Student: The target is a bacterial Holliday junction resolvase: MTDLNPVSFFVPGEPQGKGRPRVGSVAGQARMFTPAKTLAYEGVIAFAAQQAMDGRALITGPVLLEMNMLHPIRDSWSKKKKAGALAGEIAPTIKCDADNCLKAVCDALNNIVWKDDVQVVNVSLSKRFAATPGVRVRIVPLTMLPA

The starting minibinder is: QEIEINSGDSDEEIIAKILEALQSEEDDDEKIIDLALQAIEKGKAEFFARYFINLLKDRGLLQ

This is the structural model for those sequences.
């Protein structure tokens, strides 16, 4: 019987996504590389998710993935800008791109929360400023039948 | 500037150090890998460190 309770966790740190591939050489051939920094961020996501799963079996059915990207307030900003950002009146039209962060989360959660991110059939994603930067993630098992 | 794993660090403190290294200069890949290897050596943040090292091996970035 599949557990239908949501799984929630917080990924600390300013939101990051897949790093830009770099051209390098492996065995004399040009290759595209993903920087280790990008893989380390996926590790941070996986660590938070593993703690939240706490030994629970992988979710096997369709899911809703909710993500809130929480960008930091900067010390250099005016008092008015800080207040507007916290109130949601100023939006983070800055890096990281939302789709890149989504990809990093989905890649990190394979074999941690679910077997394969094809199970994600609905996504809710937002970017905002917050006092504590991070990515809040919530995974909601759904009851519709798989194809 | 050197970021190192101390014997008294909690798993959360180690994650914070990794995140700090992520915000530094672009050529910090070796430092982040070294921090993960230090964590394994000291038996700390083992899930993160094993996950990250395995990712590097799968991508051909580590033997």
């Amino acid at each position: 019987m599949t557990d239908l309770n949501p799984v929630s966790f917080f990924v600390p740190g300013e939101p990051q996504g897949k790093g830009r591939p770099r051209v390098g050489s492996v065995a004399g051939q040009a290759r595209m590389f993903t920087p280790a920094k990008t893989l380390a961020y996926e590790g941070v996501i996986a660590f938070a998710a593993q703690q939240a799963m706490d030994g629970r079996a992988l979710i096997t059915g369709p899911v809703l993935l909710e993500m809130n990207m929480l960008h930091p307030i900067r010390d250099s900003w005016s008092k008015k800008k800080k207040a507007g950002a916290l109130a949601g009146e100023i939006a983070p039209t800055i890096k990281c791109d939302a789709d890149n962060c989504l990809k990093a989360v989905c890649d990190a959660l394979n074999n941690i929360v679910w077997k394969d991110d094809v199970q994600v059939v609905n996504v809710s994603l937002s970017k905002r400023f917050a006092a504590t930067p991070g990515v809040r993630v919530r995974i909601v098992p759904l009851t519709m039948l798989p194809a | 500037q050197e970021i190192e794993i101390n014997s008294g660090d909690s798993d959360e403190e180690i994650i914070a150090k990794i995140l700090e290294a992520l915000q530094s200069e672009e050529d910090d890949d070796e430092k982040i890998i070294d921090l993960a290897l230090q964590a394994i050596e000291k038996g700390k943040a083992e899930f993160f460190a094993r996950y990250f090292i395995n990712l590097l091996k799968d991508r051909g970035l580590l033997q």

Tutor: Every structure and binding outcome here comes from computation, not experiment.

Student: Binder I18 grazes target A40 and V44, and binder E26 grazes target K37. What does I18L+E26S do?

Tutor: Predicted affinity is far lower than for the starting design, which remains our reference. No reliable binding pose emerges, and such light contacts do not explain why.

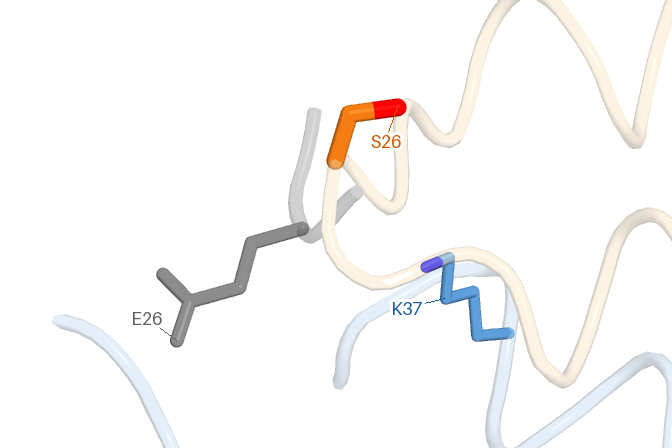
E26S overlaid on the reference pose, with the old side chain gray, the new one orange and target K37 blue. In every panel, a dashed line is a polar contact in that particular model; only those that persist from model to model count as bonds in the text.

Student: Binder L22, in helix 1, rests against target K37 and Y41. How about L22F?

Tutor: It is predicted to diminish binding sharply, leaving no dependable pose. Both side chains are hydrophobic, so the larger, rigid ring probably fits poorly.

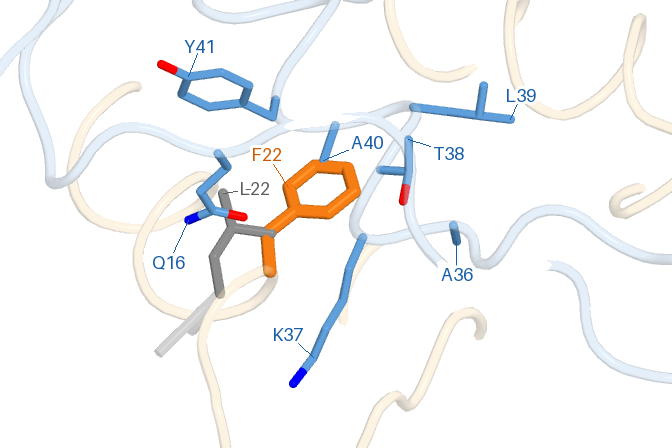
L22F overlaid on the reference pose, near target K37, A40 and Y41.

Student: And E26F+L61F? These loop residues brush target K37 and lie against target F33, respectively.

Tutor: This candidate comes out far behind in the prediction, with its placement uncertain. Added bulk at either position could be responsible.

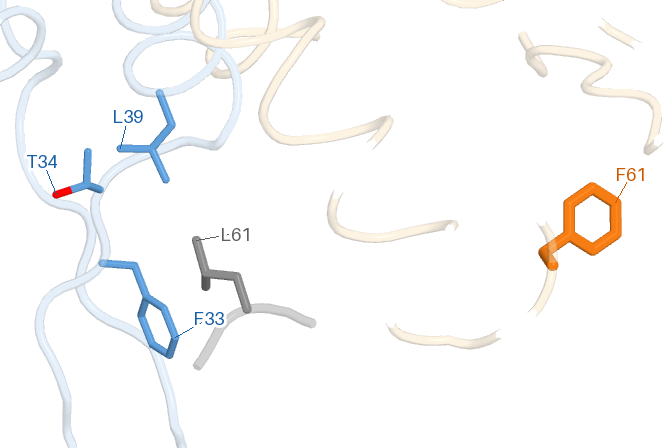
L61F overlaid on the reference pose, near target F33, T34 and L39.

Student: Binder S10 has no lasting contact, while F48, in helix 3, covers target G43, V44 and F47. What about S10T+F48P?

Tutor: Predicted binding is greatly reduced, without a credible pose. Proline is the likelier cause, since it removes an aromatic surface and tends to break helices.

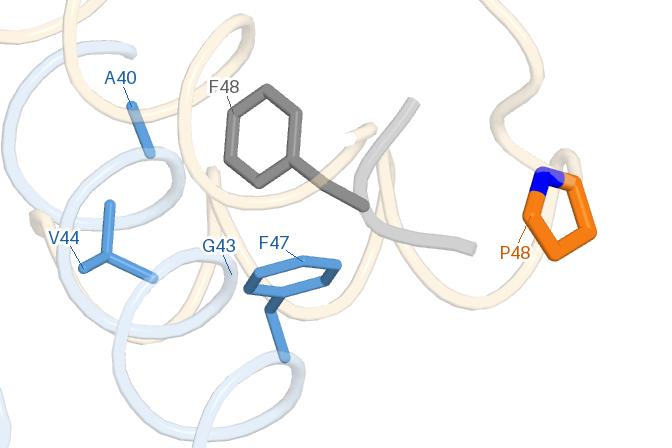
F48P overlaid on the reference pose, near target G43, V44 and F47.

Student: Binder Q23 skims target E14, and binder R59 leans on target L39, near target K18. What comes of Q23E+R59E?

Tutor: Predicted affinity is higher, making this the reference. Binder E23 hydrogen-bonds to the backbone of target E14, despite their like charges. Binder E59 meets target F33, T34 and L39, hydrogen-bonds to T34's side chain and backbone, and has a backbone hydrogen bond with target R31. Binder D29 trades its hydrogen bond to target A36 for a salt bridge with target R22. The new bonds and relief of repulsion from K18 plausibly help, though neither replacement is isolated.

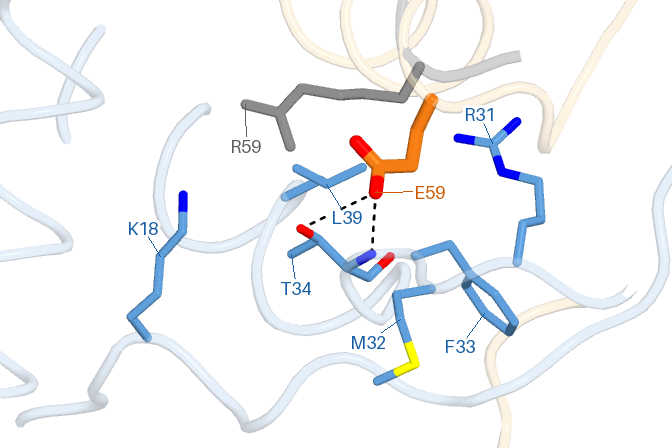
R59E among target K18, R31, F33, T34 and L39.

Student: Binder Y51 touches target G43, A46 and I112 and hydrogen-bonds to target A108's backbone. Binder L61 meets target F33. How does Y51R+L61I fare?

Tutor: The pair is predicted to boost binding, and both replacements carry forward. Binder R51 keeps the A46 contact and A108 bond, and I61 keeps F33. Binder L22 gains target A40, while E59 loses target R31 and L39. These exchanges do not clearly explain the gain.

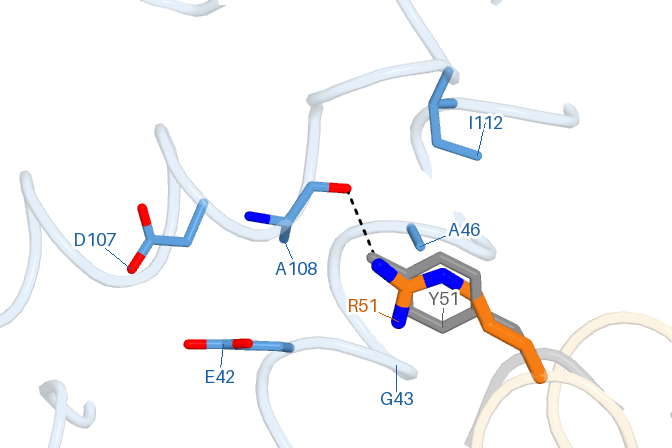
Y51R beside target G43, A46, A108 and I112.

Student: The binder's F47 sits against target A46, F47, Q50 and I112, while binder D58 has no stable partner. What does F47I+D58E give?

Tutor: Much lower predicted affinity. Binder I47 reaches only target F47 and Q50, and E58 stays unengaged. Isoleucine seems too small to span this patch.

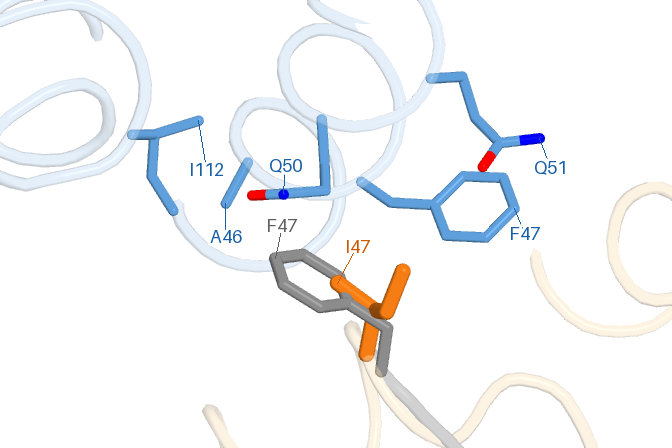
Binder F47I beside target A46, F47, Q50 and I112.

Student: What about L19D+F47H, changing that same phenylalanine and the leucine lying on target P12, G13 and V44?

Tutor: It falls far behind in the prediction and finds no convincing pose. Both replacements put polar groups against largely nonpolar surfaces, where burying aspartate's charge could be especially costly.

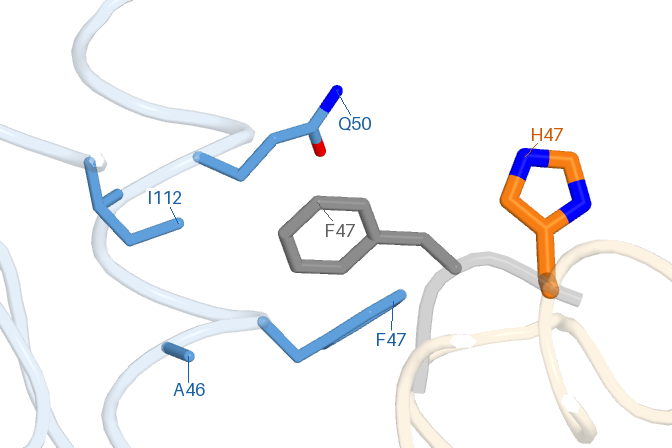
Binder F47H overlaid on the reference pose, near target A46, F47, Q50 and I112.

Student: Binder L22 now contacts target K37, A40 and Y41, and E23 bonds to target E14's backbone. And L22F+E23S?

Tutor: Predicted binding is severely reduced, with no trustworthy pose. That echoes L22F alone, so the ring is suspect, though serine may contribute.

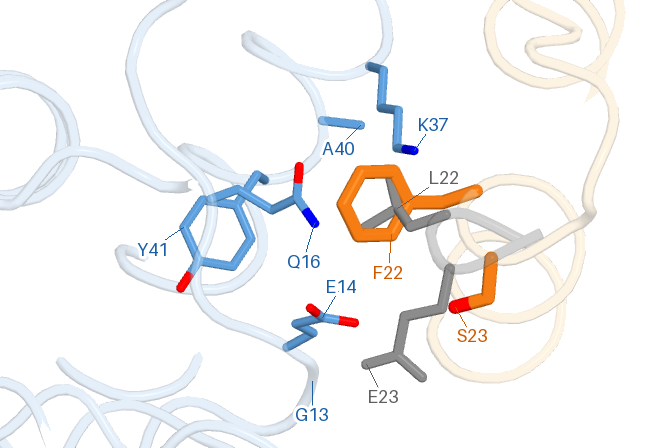
L22F+E23S near target E14, K37, A40 and Y41.

Student: Binder E12 hydrogen-bonds to target Q51, and D28 lightly touches target K37. What happens with E12L+D28N?

Tutor: Predicted affinity is much lower. Binder L12 only grazes target F47, and N28 still skims K37. Binder L19 loses target G13, and E26 loses a backbone hydrogen bond with K37. Leucine cannot reproduce the Q51 bond, which may explain part of the drop.

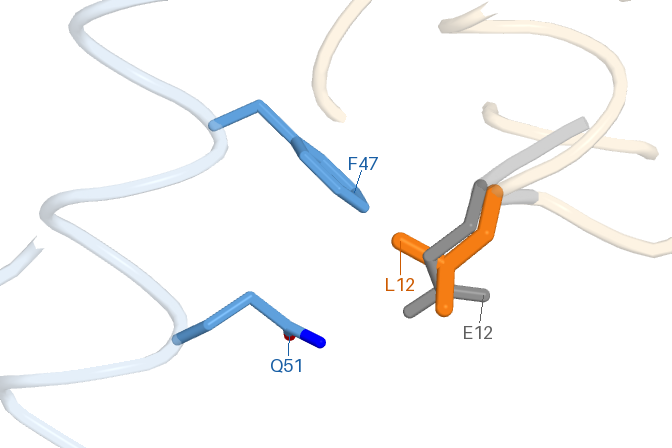
E12L beside target F47 and Q51.

Student: And D9M+F48P? Binder D9 has no persistent contact, while F48 still covers target G43, V44 and F47.

Tutor: This is predicted to diminish binding greatly, and the pose is unresolved. Two candidates with F48P now behave alike, strengthening the case against proline in helix 3.

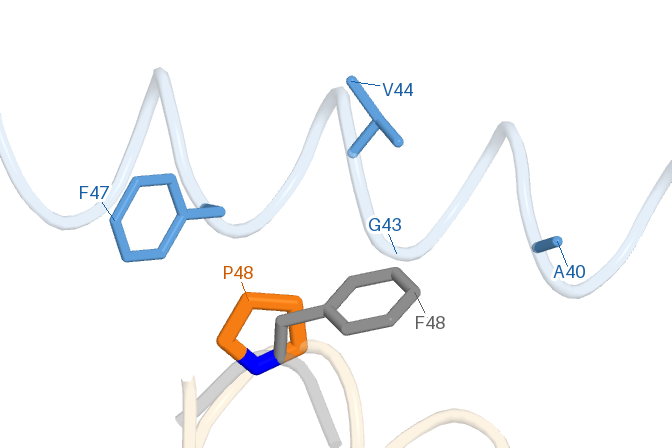
F48P beside target A40, G43, V44 and F47.

Student: Binder F52 lies against target L39 and A40, and binder L55 also meets L39. How does F52Q+L55Y compare?

Tutor: It comes out behind in the prediction. Binder Q52 touches target A36 and L39, hydrogen-bonding to A36's backbone. Binder Y55 touches target F33, T34 and L39, hydrogen-bonding to T34. Helix 2 also gains contacts, but binder L19, L22 and E23 lose their respective links to target V44, A40 and E14. The new bonds may not repay those losses and the missing phenylalanine.

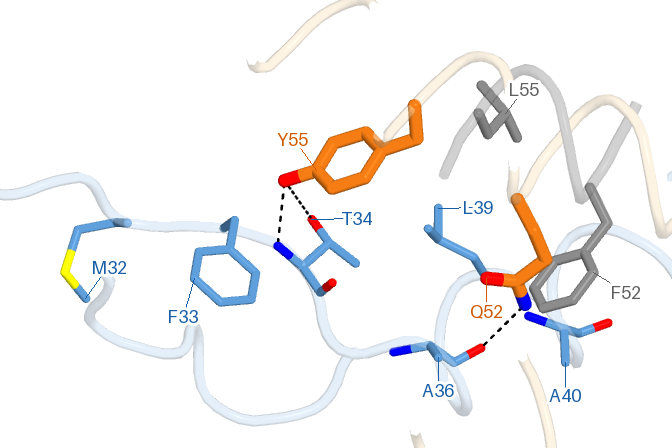
F52Q+L55Y near target F33, T34, A36, L39 and A40.

Student: What does L19V do, where the leucine meets target P12, G13 and V44?

Tutor: Predicted binding is improved, and this becomes the reference. Valine keeps P12 and V44 but releases G13. A smaller side chain that stays hydrophobic, unlike the earlier aspartate, may fit more comfortably.

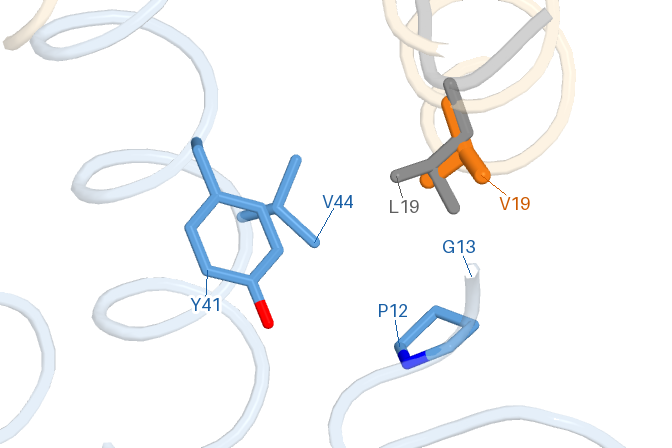
L19V beside target P12, G13, Y41 and V44.

Student: Binder G8 has no regular partner, and I32, in helix 2, rests on target K37. What about G8N+I32Y?

Tutor: The prediction puts it far behind. Binder N8 stays unengaged, and Y32 reaches target K37 and A40. However, binder E12 and E26 lose their hydrogen bonds to target Q51 and K37, and binder F48 loses target F47. The bulky tyrosine may nudge the binder out of position.

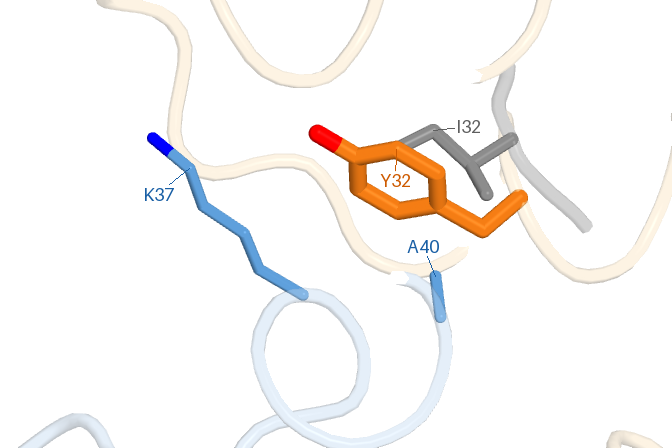
I32Y beside target K37 and A40.

Student: Binder D27 forms a salt bridge with target R22, and I61 leans on target F33. What follows from D27I+I61T?

Tutor: Predicted affinity is higher, so both join the reference. Binder I27 takes over from E26 in making a backbone hydrogen bond with target K37, while T61 only brushes F33. Binder F48 gains target A40, and L56 gains target L39. Closer seating of helix 3 may outweigh the lost salt bridge, but the credit cannot be divided.

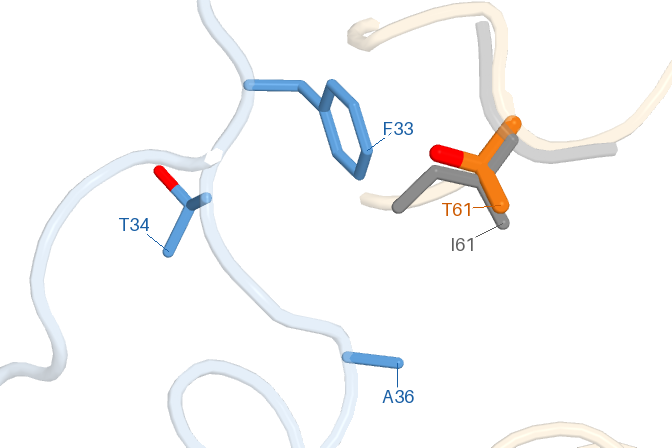
I61T near target F33, T34 and A36.

Student: Binder D29 touches target A36, and L56 touches target A36 and L39. How about D29K+L56H?

Tutor: Predicted binding is strongly reduced, with no settled pose. Lysine might be repelled by target R22, and histidine may suit the nonpolar patch less well than leucine.

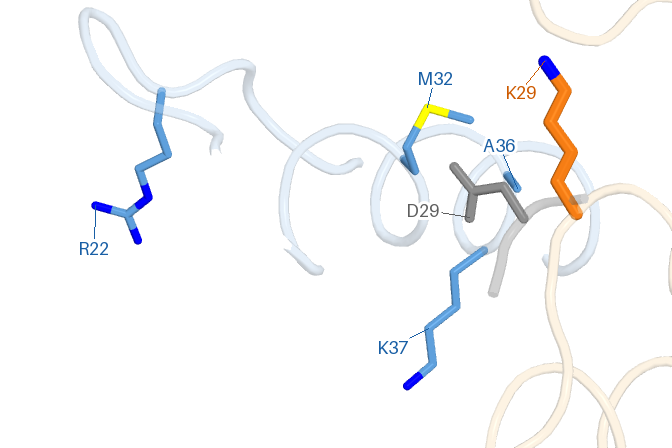
D29K near target R22, A36 and K37.

Student: Which design is best overall?

Tutor: The one carrying L19V+Q23E+D27I+Y51R+R59E+L61T. Its predicted affinity is far higher than the starting design's, and its interface is confidently modelled. Its sequence is: QEIEINSGDSDEEIIAKIVEALESEEIDDEKIIDLALQAIEKGKAEFFARRFINLLKDEGTLQ

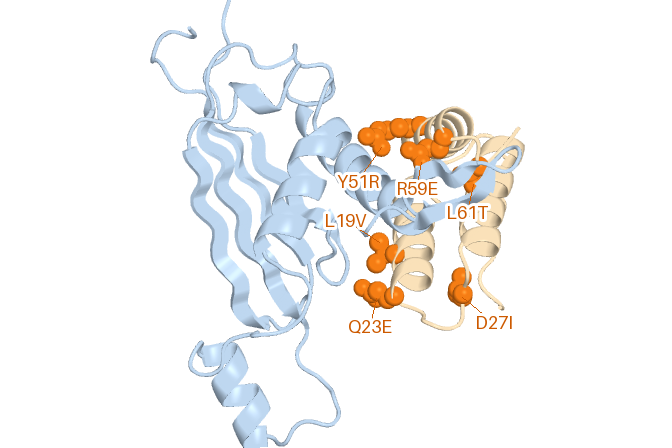
The final complex, with the target pale blue, the binder pale orange and side chains changed from the start as orange spheres.

Student: So what does this target want from a binder?

Tutor: The predictions favor hydrophobic cover over the target helix running from A36 to Q51. Binder helix 3 supplies phenylalanines at 47, 48 and 52 and leucines at 55 and 56. Helices 1 and 2 add aliphatic side chains: I15, V19, L22 and I32. Of the gains, only valine at 19 is shown on its own.

Around that core, they favor hydrogen bonds: binder glutamates at 12, 23 and 59 reach target Q51, E14 and T34, and loop positions 24 and 27 make backbone bonds with target K37. Arginine is accommodated at binder 51, while the salt bridge at 27 and close packing at 61 appear dispensable.

They disfavor phenylalanine at binder 22 and, judging from paired replacements, tyrosine at 32, proline at 48, a smaller side chain at 47, and polar residues in place of the hydrophobic core. Extra local contacts are not enough when the rest of the modelled interface loosens.